# Side-chain replacements in a minibinder against an Arthrobacter HPt domain-containing protein

Target, the HPt domain-containing protein from Arthrobacter: MSLLAACPDEGNAGPVSATVSPAGAGAPAAAETAPLVDPAALQELGEQVNSAALAKGFARDFSQMWEQRYGSLADALDRREQGAALDAVLSLKTSSSMVGGLRLAGLAGELEEAIRRGDLEHAASRLPELAARGGETVAELEFSYILWDG

Starting minibinder: SSDEVAMIRLMARFYDAYRRRGMDDSARSVAKDALKFMRAHGVDPEALLRSPRADEIVRALARHVRSLQ

All structures were computational predictions, and all outcomes were calculated at the modelled interface rather than measured.

## Arg13Lys

Arg13Lys, in binder helix 1, left the modelled interface about as good as that of the starting design, which remained the reference for comparison. Arginine had formed a salt bridge with target Glu44 and a hydrogen bond with target Gln48. Lysine made no consistent contact, suggesting that both interactions were dispensable.

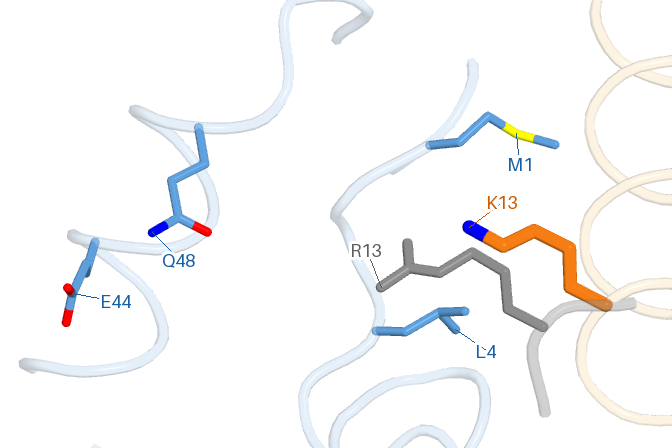
Arg13Lys (old side chain gray, new orange) with target Met1, Leu4, Glu44 and Gln48 (blue). The close-ups each come from a single predicted structure, whose polar contacts are dashed; the text counts only contacts that most of the models share.

## Lys36Glu

The helix 2 replacement Lys36Glu underperformed in silico. Lysine had lain near the like charge of target Arg69, so an acid might have seemed complementary, but the candidate could not be placed reliably on the target. That charge pairing did not explain the result.

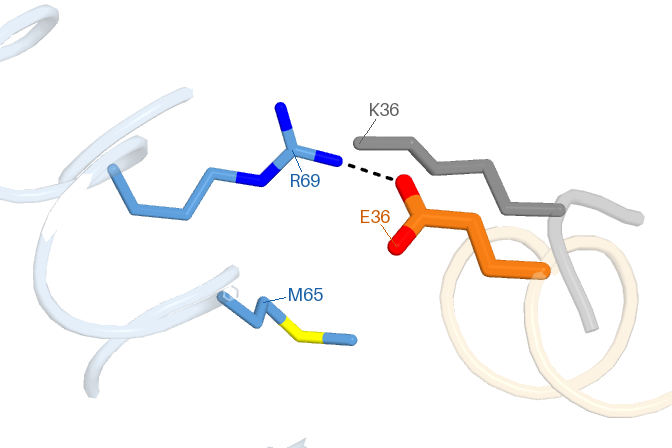
Lys36Glu with target Met65 and Arg69.

## Tyr18Gln

With Tyr18Gln in helix 1, the binder was predicted to bind more weakly. Tyrosine had rested against target Thr94, whereas the glutamine candidate had an uncertain binding mode. A flexible amide may have been a poor substitute for the broad phenolic side chain.

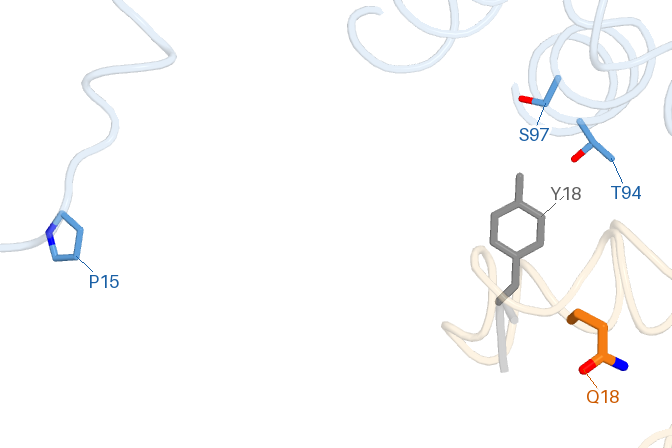
Tyr18Gln with target Pro15, Thr94 and Ser97.

## Met23Glu

The calculation favored Met23Glu, in the loop between binder helices 1 and 2, and this candidate became the reference. Both side chains only grazed target Lys93. Attraction between glutamate and that lysine may have helped, although no firm new contact accounted for the gain.

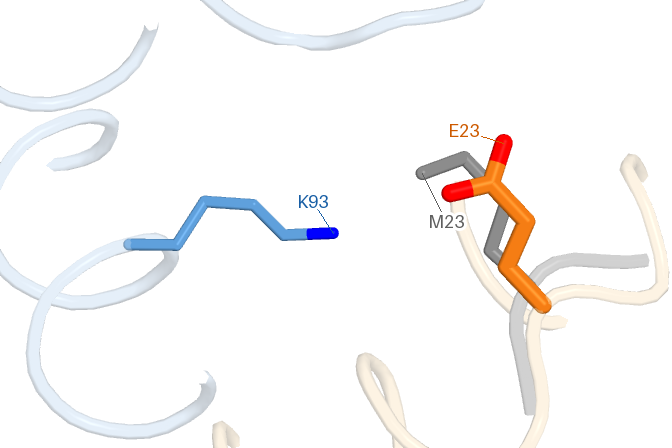
Met23Glu with target Lys93.

## Arg21Ala

The modelled interface deteriorated with Arg21Ala in helix 1. Arginine had brushed target Asp9; with alanine, the binder shifted and this position instead brushed target Pro22. Such marginal contacts offered no clear explanation.

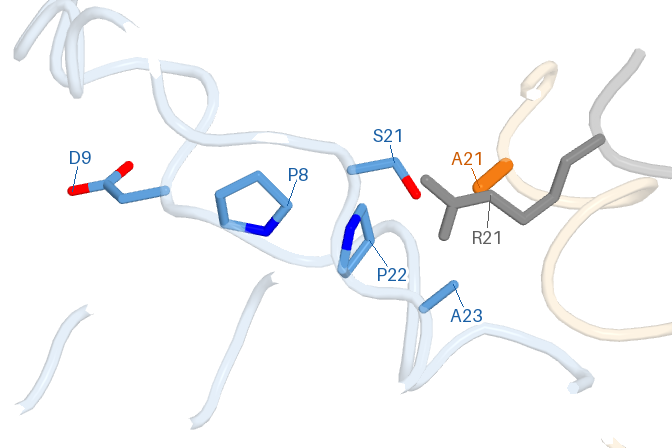
Arg21Ala with target Pro8, Asp9, Ser21, Pro22 and Ala23.

## Asp33Val

Asp33Val, in helix 2, was disfavored by the calculation. It exchanged a salt bridge to target Arg69 for nonpolar contact with target Met98. The added packing apparently did not compensate for depriving the arginine of its charged partner.

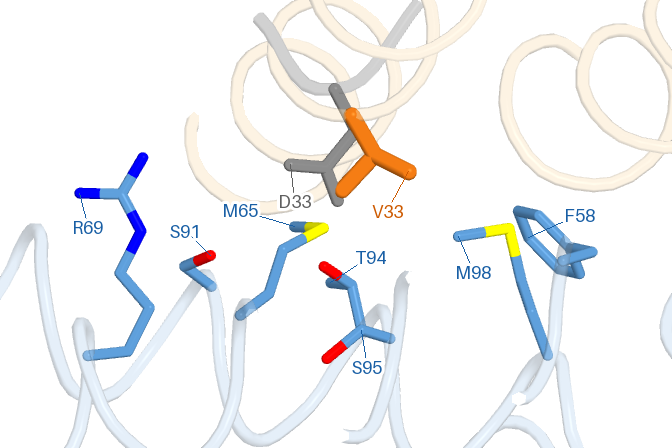
Asp33Val with target residues including Phe58, Met65, Arg69 and Met98.

## Val30Phe

The helix 2 candidate Val30Phe was predicted to bind far more weakly. Valine had sat against target Thr94, and with phenylalanine no dependable arrangement of the complex emerged. The ring was probably too bulky for the space between the binder and target helices.

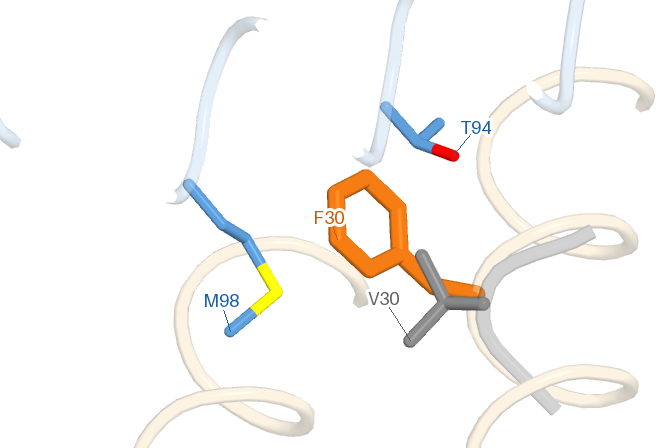
Val30Phe with target Thr94 and Met98.

## Lys36Arg

Lys36Arg outperformed the reference in silico and was carried forward with Met23Glu. Lysine had lacked a stable contact in that reference, whereas arginine reached target Met65 despite the nearby positive charge of target Arg69. Its longer side chain and flat guanidinium group may have offered more packing surface. Binder Met11 and Ala17 also gained contacts with target Phe58 and Pro8, respectively.

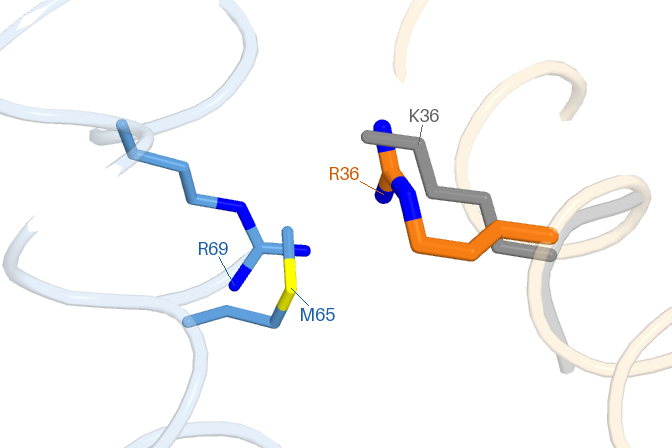
Lys36Arg with target Met65 and Arg69.

## Glu23Val

With Glu23Val, the modelled interface deteriorated sharply. Glutamate had made only glancing contact with target Lys93, yet the valine candidate could not be positioned with confidence. Because uncharged methionine had supported a defined complex, the branched shape of valine may have strained the loop, adding to any cost of losing the charge.

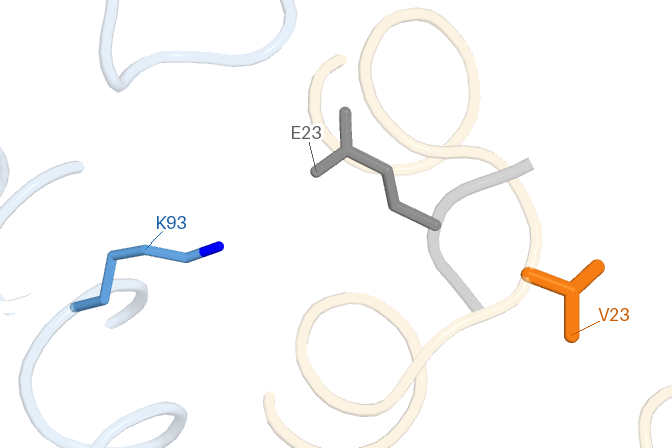
Glu23Val, superimposed on the earlier design's pose, with target Lys93.

## Arg36Trp

Arg36Trp underperformed the reference in silico. Tryptophan preserved packing against target Met65 and removed the like charge beside target Arg69, while binder Leu10 gained contact with target Leu4. These changes did not explain the decline, although a flexible, polar side chain may have suited this partly charged surface better.

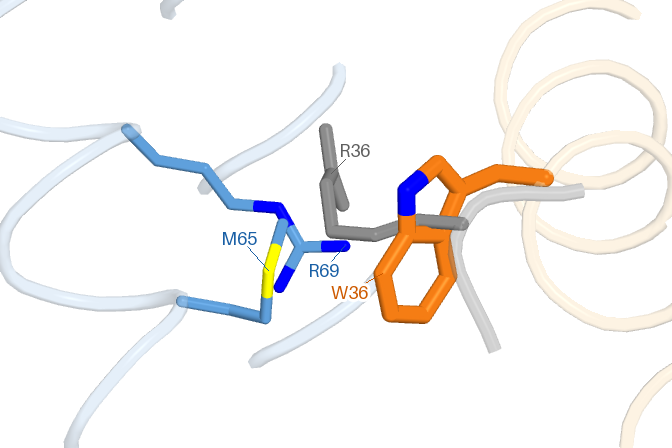
Arg36Trp with target Met65 and Arg69.

## Arg21Ala in the Met23Glu+Lys36Arg background

In this background, Arg21Ala made no appreciable difference in the calculation and was not retained. The binder shifted, losing the contacts of its residues 17 and 21 with target Pro8 and of its Phe14 with target Cys7. A new salt bridge between binder Arg36 and target Asp61 may have supplied compensation that the earlier background lacked.

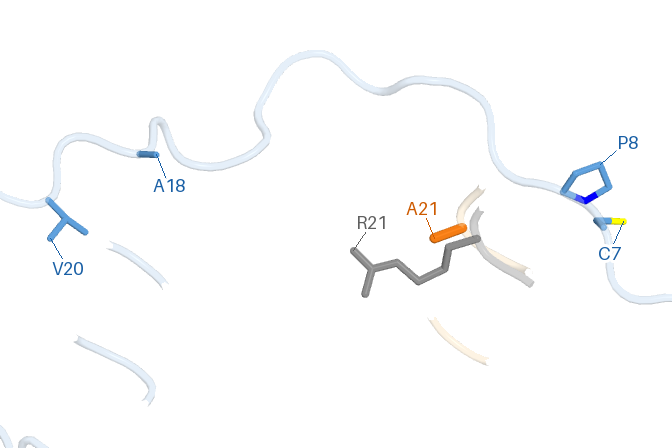
Arg21Ala with target Cys7, Pro8, Ala18 and Val20.

## Asp3Pro

The candidate carrying Asp3Pro, at the start of helix 1, was predicted to bind much more tightly and became the reference. Packing at this position moved from target Leu54 to Ser51, in the adjacent target loop. Proline often suits the first turn of a helix, and its rigid ring may have settled this end against the loop. Binder Arg36 also gained a salt bridge with target Asp61, although binder Asp25 approached the like charge of target Glu112 and binder Ala17 left target Pro8.

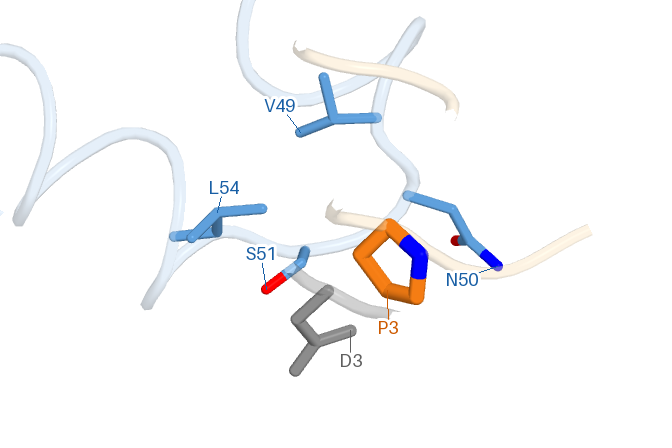
Asp3Pro with target Val49, Asn50, Ser51 and Leu54.

## Phe14Leu

The calculation strongly disfavored Phe14Leu in helix 1. Phenylalanine had covered target Ser97 and Met98; leucine kept Met98 but exchanged Ser97 for target Ala6, suggesting that the flat ring fitted this helical surface better. Binder Glu23 also lost a salt bridge to target Lys93 that was present in the reference. Meanwhile, binder Val30 gained contact with target Met98, and binder Asp25 moved away from target Glu112.

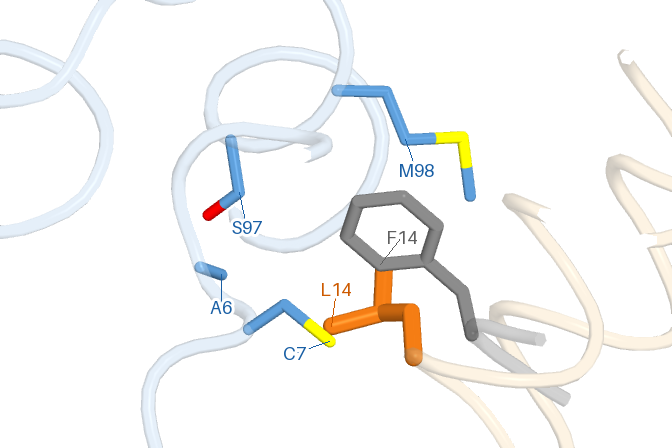
Phe14Leu with target Ala6, Cys7, Ser97 and Met98.

## Pro3Leu

Pro3Leu underperformed by a wide margin in silico. Leucine contacted target Leu54 instead of Ser51, and the binder moved. Its Lys32 gained a salt bridge with target Asp87, but its Met7 lost target Leu45 and Val49, and its Met11 lost target Met98. The advantage of proline therefore seemed to reflect geometry more than hydrophobicity.

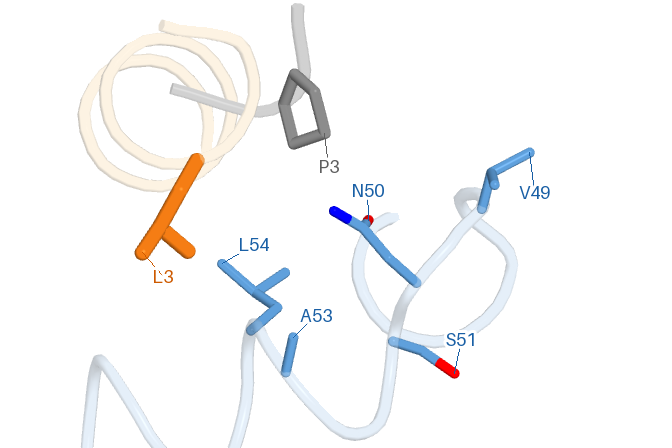
Pro3Leu with target Val49, Asn50, Ser51, Ala53 and Leu54.

## Glu56Gly

Predicted binding was essentially unchanged by Glu56Gly, and the reference was kept. Neither residue at this helix 4 position engaged the target consistently, in keeping with a site outside the interface.

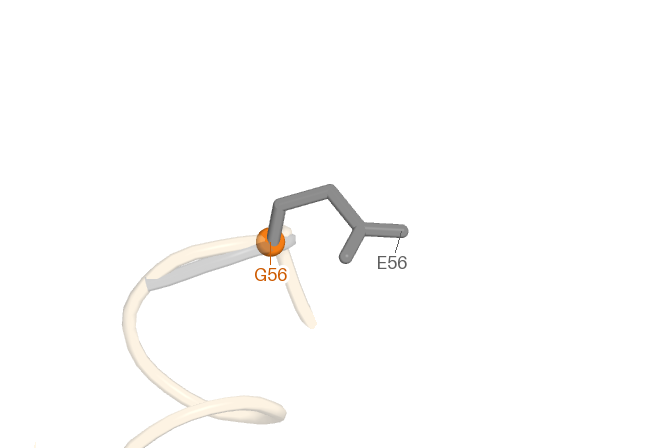
Glu56Gly, with the old binder superimposed on the new pose and no target residue close enough to draw.

## Leu10Phe

The modelled interface improved with Leu10Phe in helix 1, and this candidate became the reference. Leucine had only skimmed target Leu45 and Gln48, whereas phenylalanine lay against target Leu45, Phe58 and Met98. Fuller coverage of this hydrophobic patch probably outweighed two lost interactions, those of binder Glu23 with target Lys93 and of binder Phe37 with target Phe58. Binder Asp25 also separated from the like-charged target Glu112.

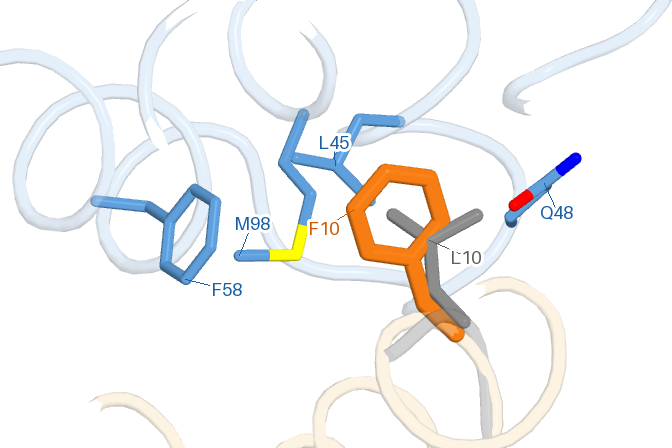
Leu10Phe with target Leu45, Gln48, Phe58 and Met98.

## Tyr18Phe

The Tyr18Phe candidate was predicted to bind much more weakly. Tyrosine had contacted target Pro15 and Thr94, but phenylalanine held neither. The binder shifted, separating its Pro3 from target Ser51 and its Phe10 from target Phe58 and Met98. Together with Tyr18Gln, this suggested that both ring and hydroxyl mattered, although no hydrogen bond to the hydroxyl was identified.

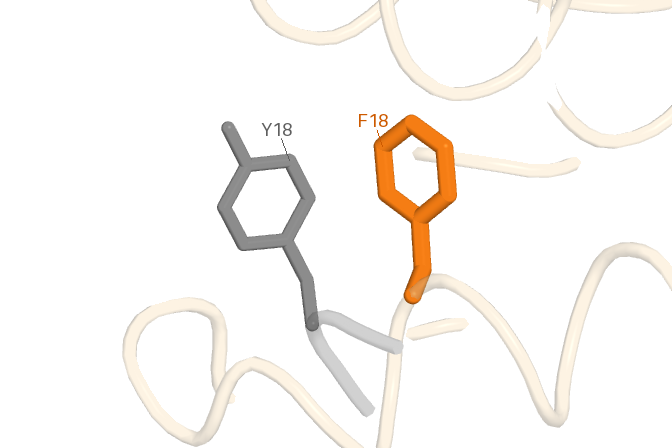
Tyr18Phe, with the old binder superimposed on the new pose and no target residue close enough to draw.

## Asp3Pro+Leu10Phe+Met23Glu+Lys36Arg

The best design combined these four replacements, far outperformed the starting design in silico and had a confidently predicted interface.

Its sequence was: SSPEVAMIRFMARFYDAYRRRGEDDSARSVAKDALRFMRAHGVDPEALLRSPRADEIVRALARHVRSLQ

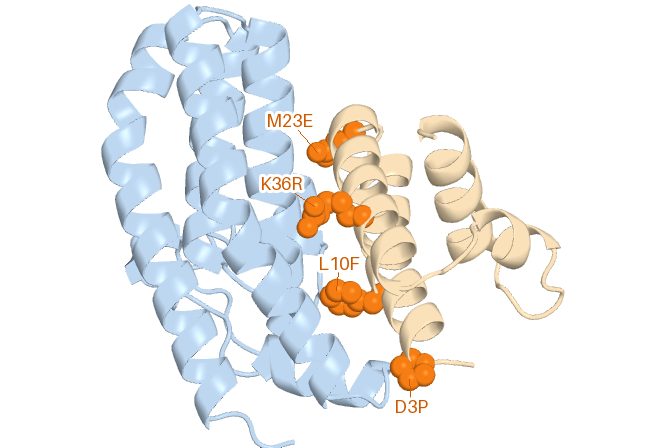
The final complex, with the target pale blue, the binder pale orange and side chains differing from the start as orange spheres.

On binder helix 1, the predictions favored a hydrophobic face, with Met7, Phe10 and Met11 covering the target patch formed by Leu45, Val49, Leu54, Phe58 and Met98. They also favored proline at position 3 against target Ser51, an aromatic ring at 14 over target Ser97 and Met98, and tyrosine at 18 against target Pro15 and Thr94.

In the binder's loop and helix 2, the preferred side chains were acidic at 23, compact at 30 against target Thr94, and acidic at 33 opposite target Arg69. At 36, arginine combined packing against target Met65 with a salt bridge to target Asp61. Untested contacts included hydrogen bonds from binder Ser26 and Ser29, and salt bridges from binder Asp25 and Arg28 to target Arg116 and Asp87, respectively.

The predictions argued most strongly against leucine at binder positions 3 or 14, phenylalanine at 18 or 30, and valine at 23. They also disfavored glutamine at 18, valine at 33, and glutamate or tryptophan at 36. Positions 13 and 56 tolerated the replacements tried, whereas the cost of removing binder Arg21 depended on the background.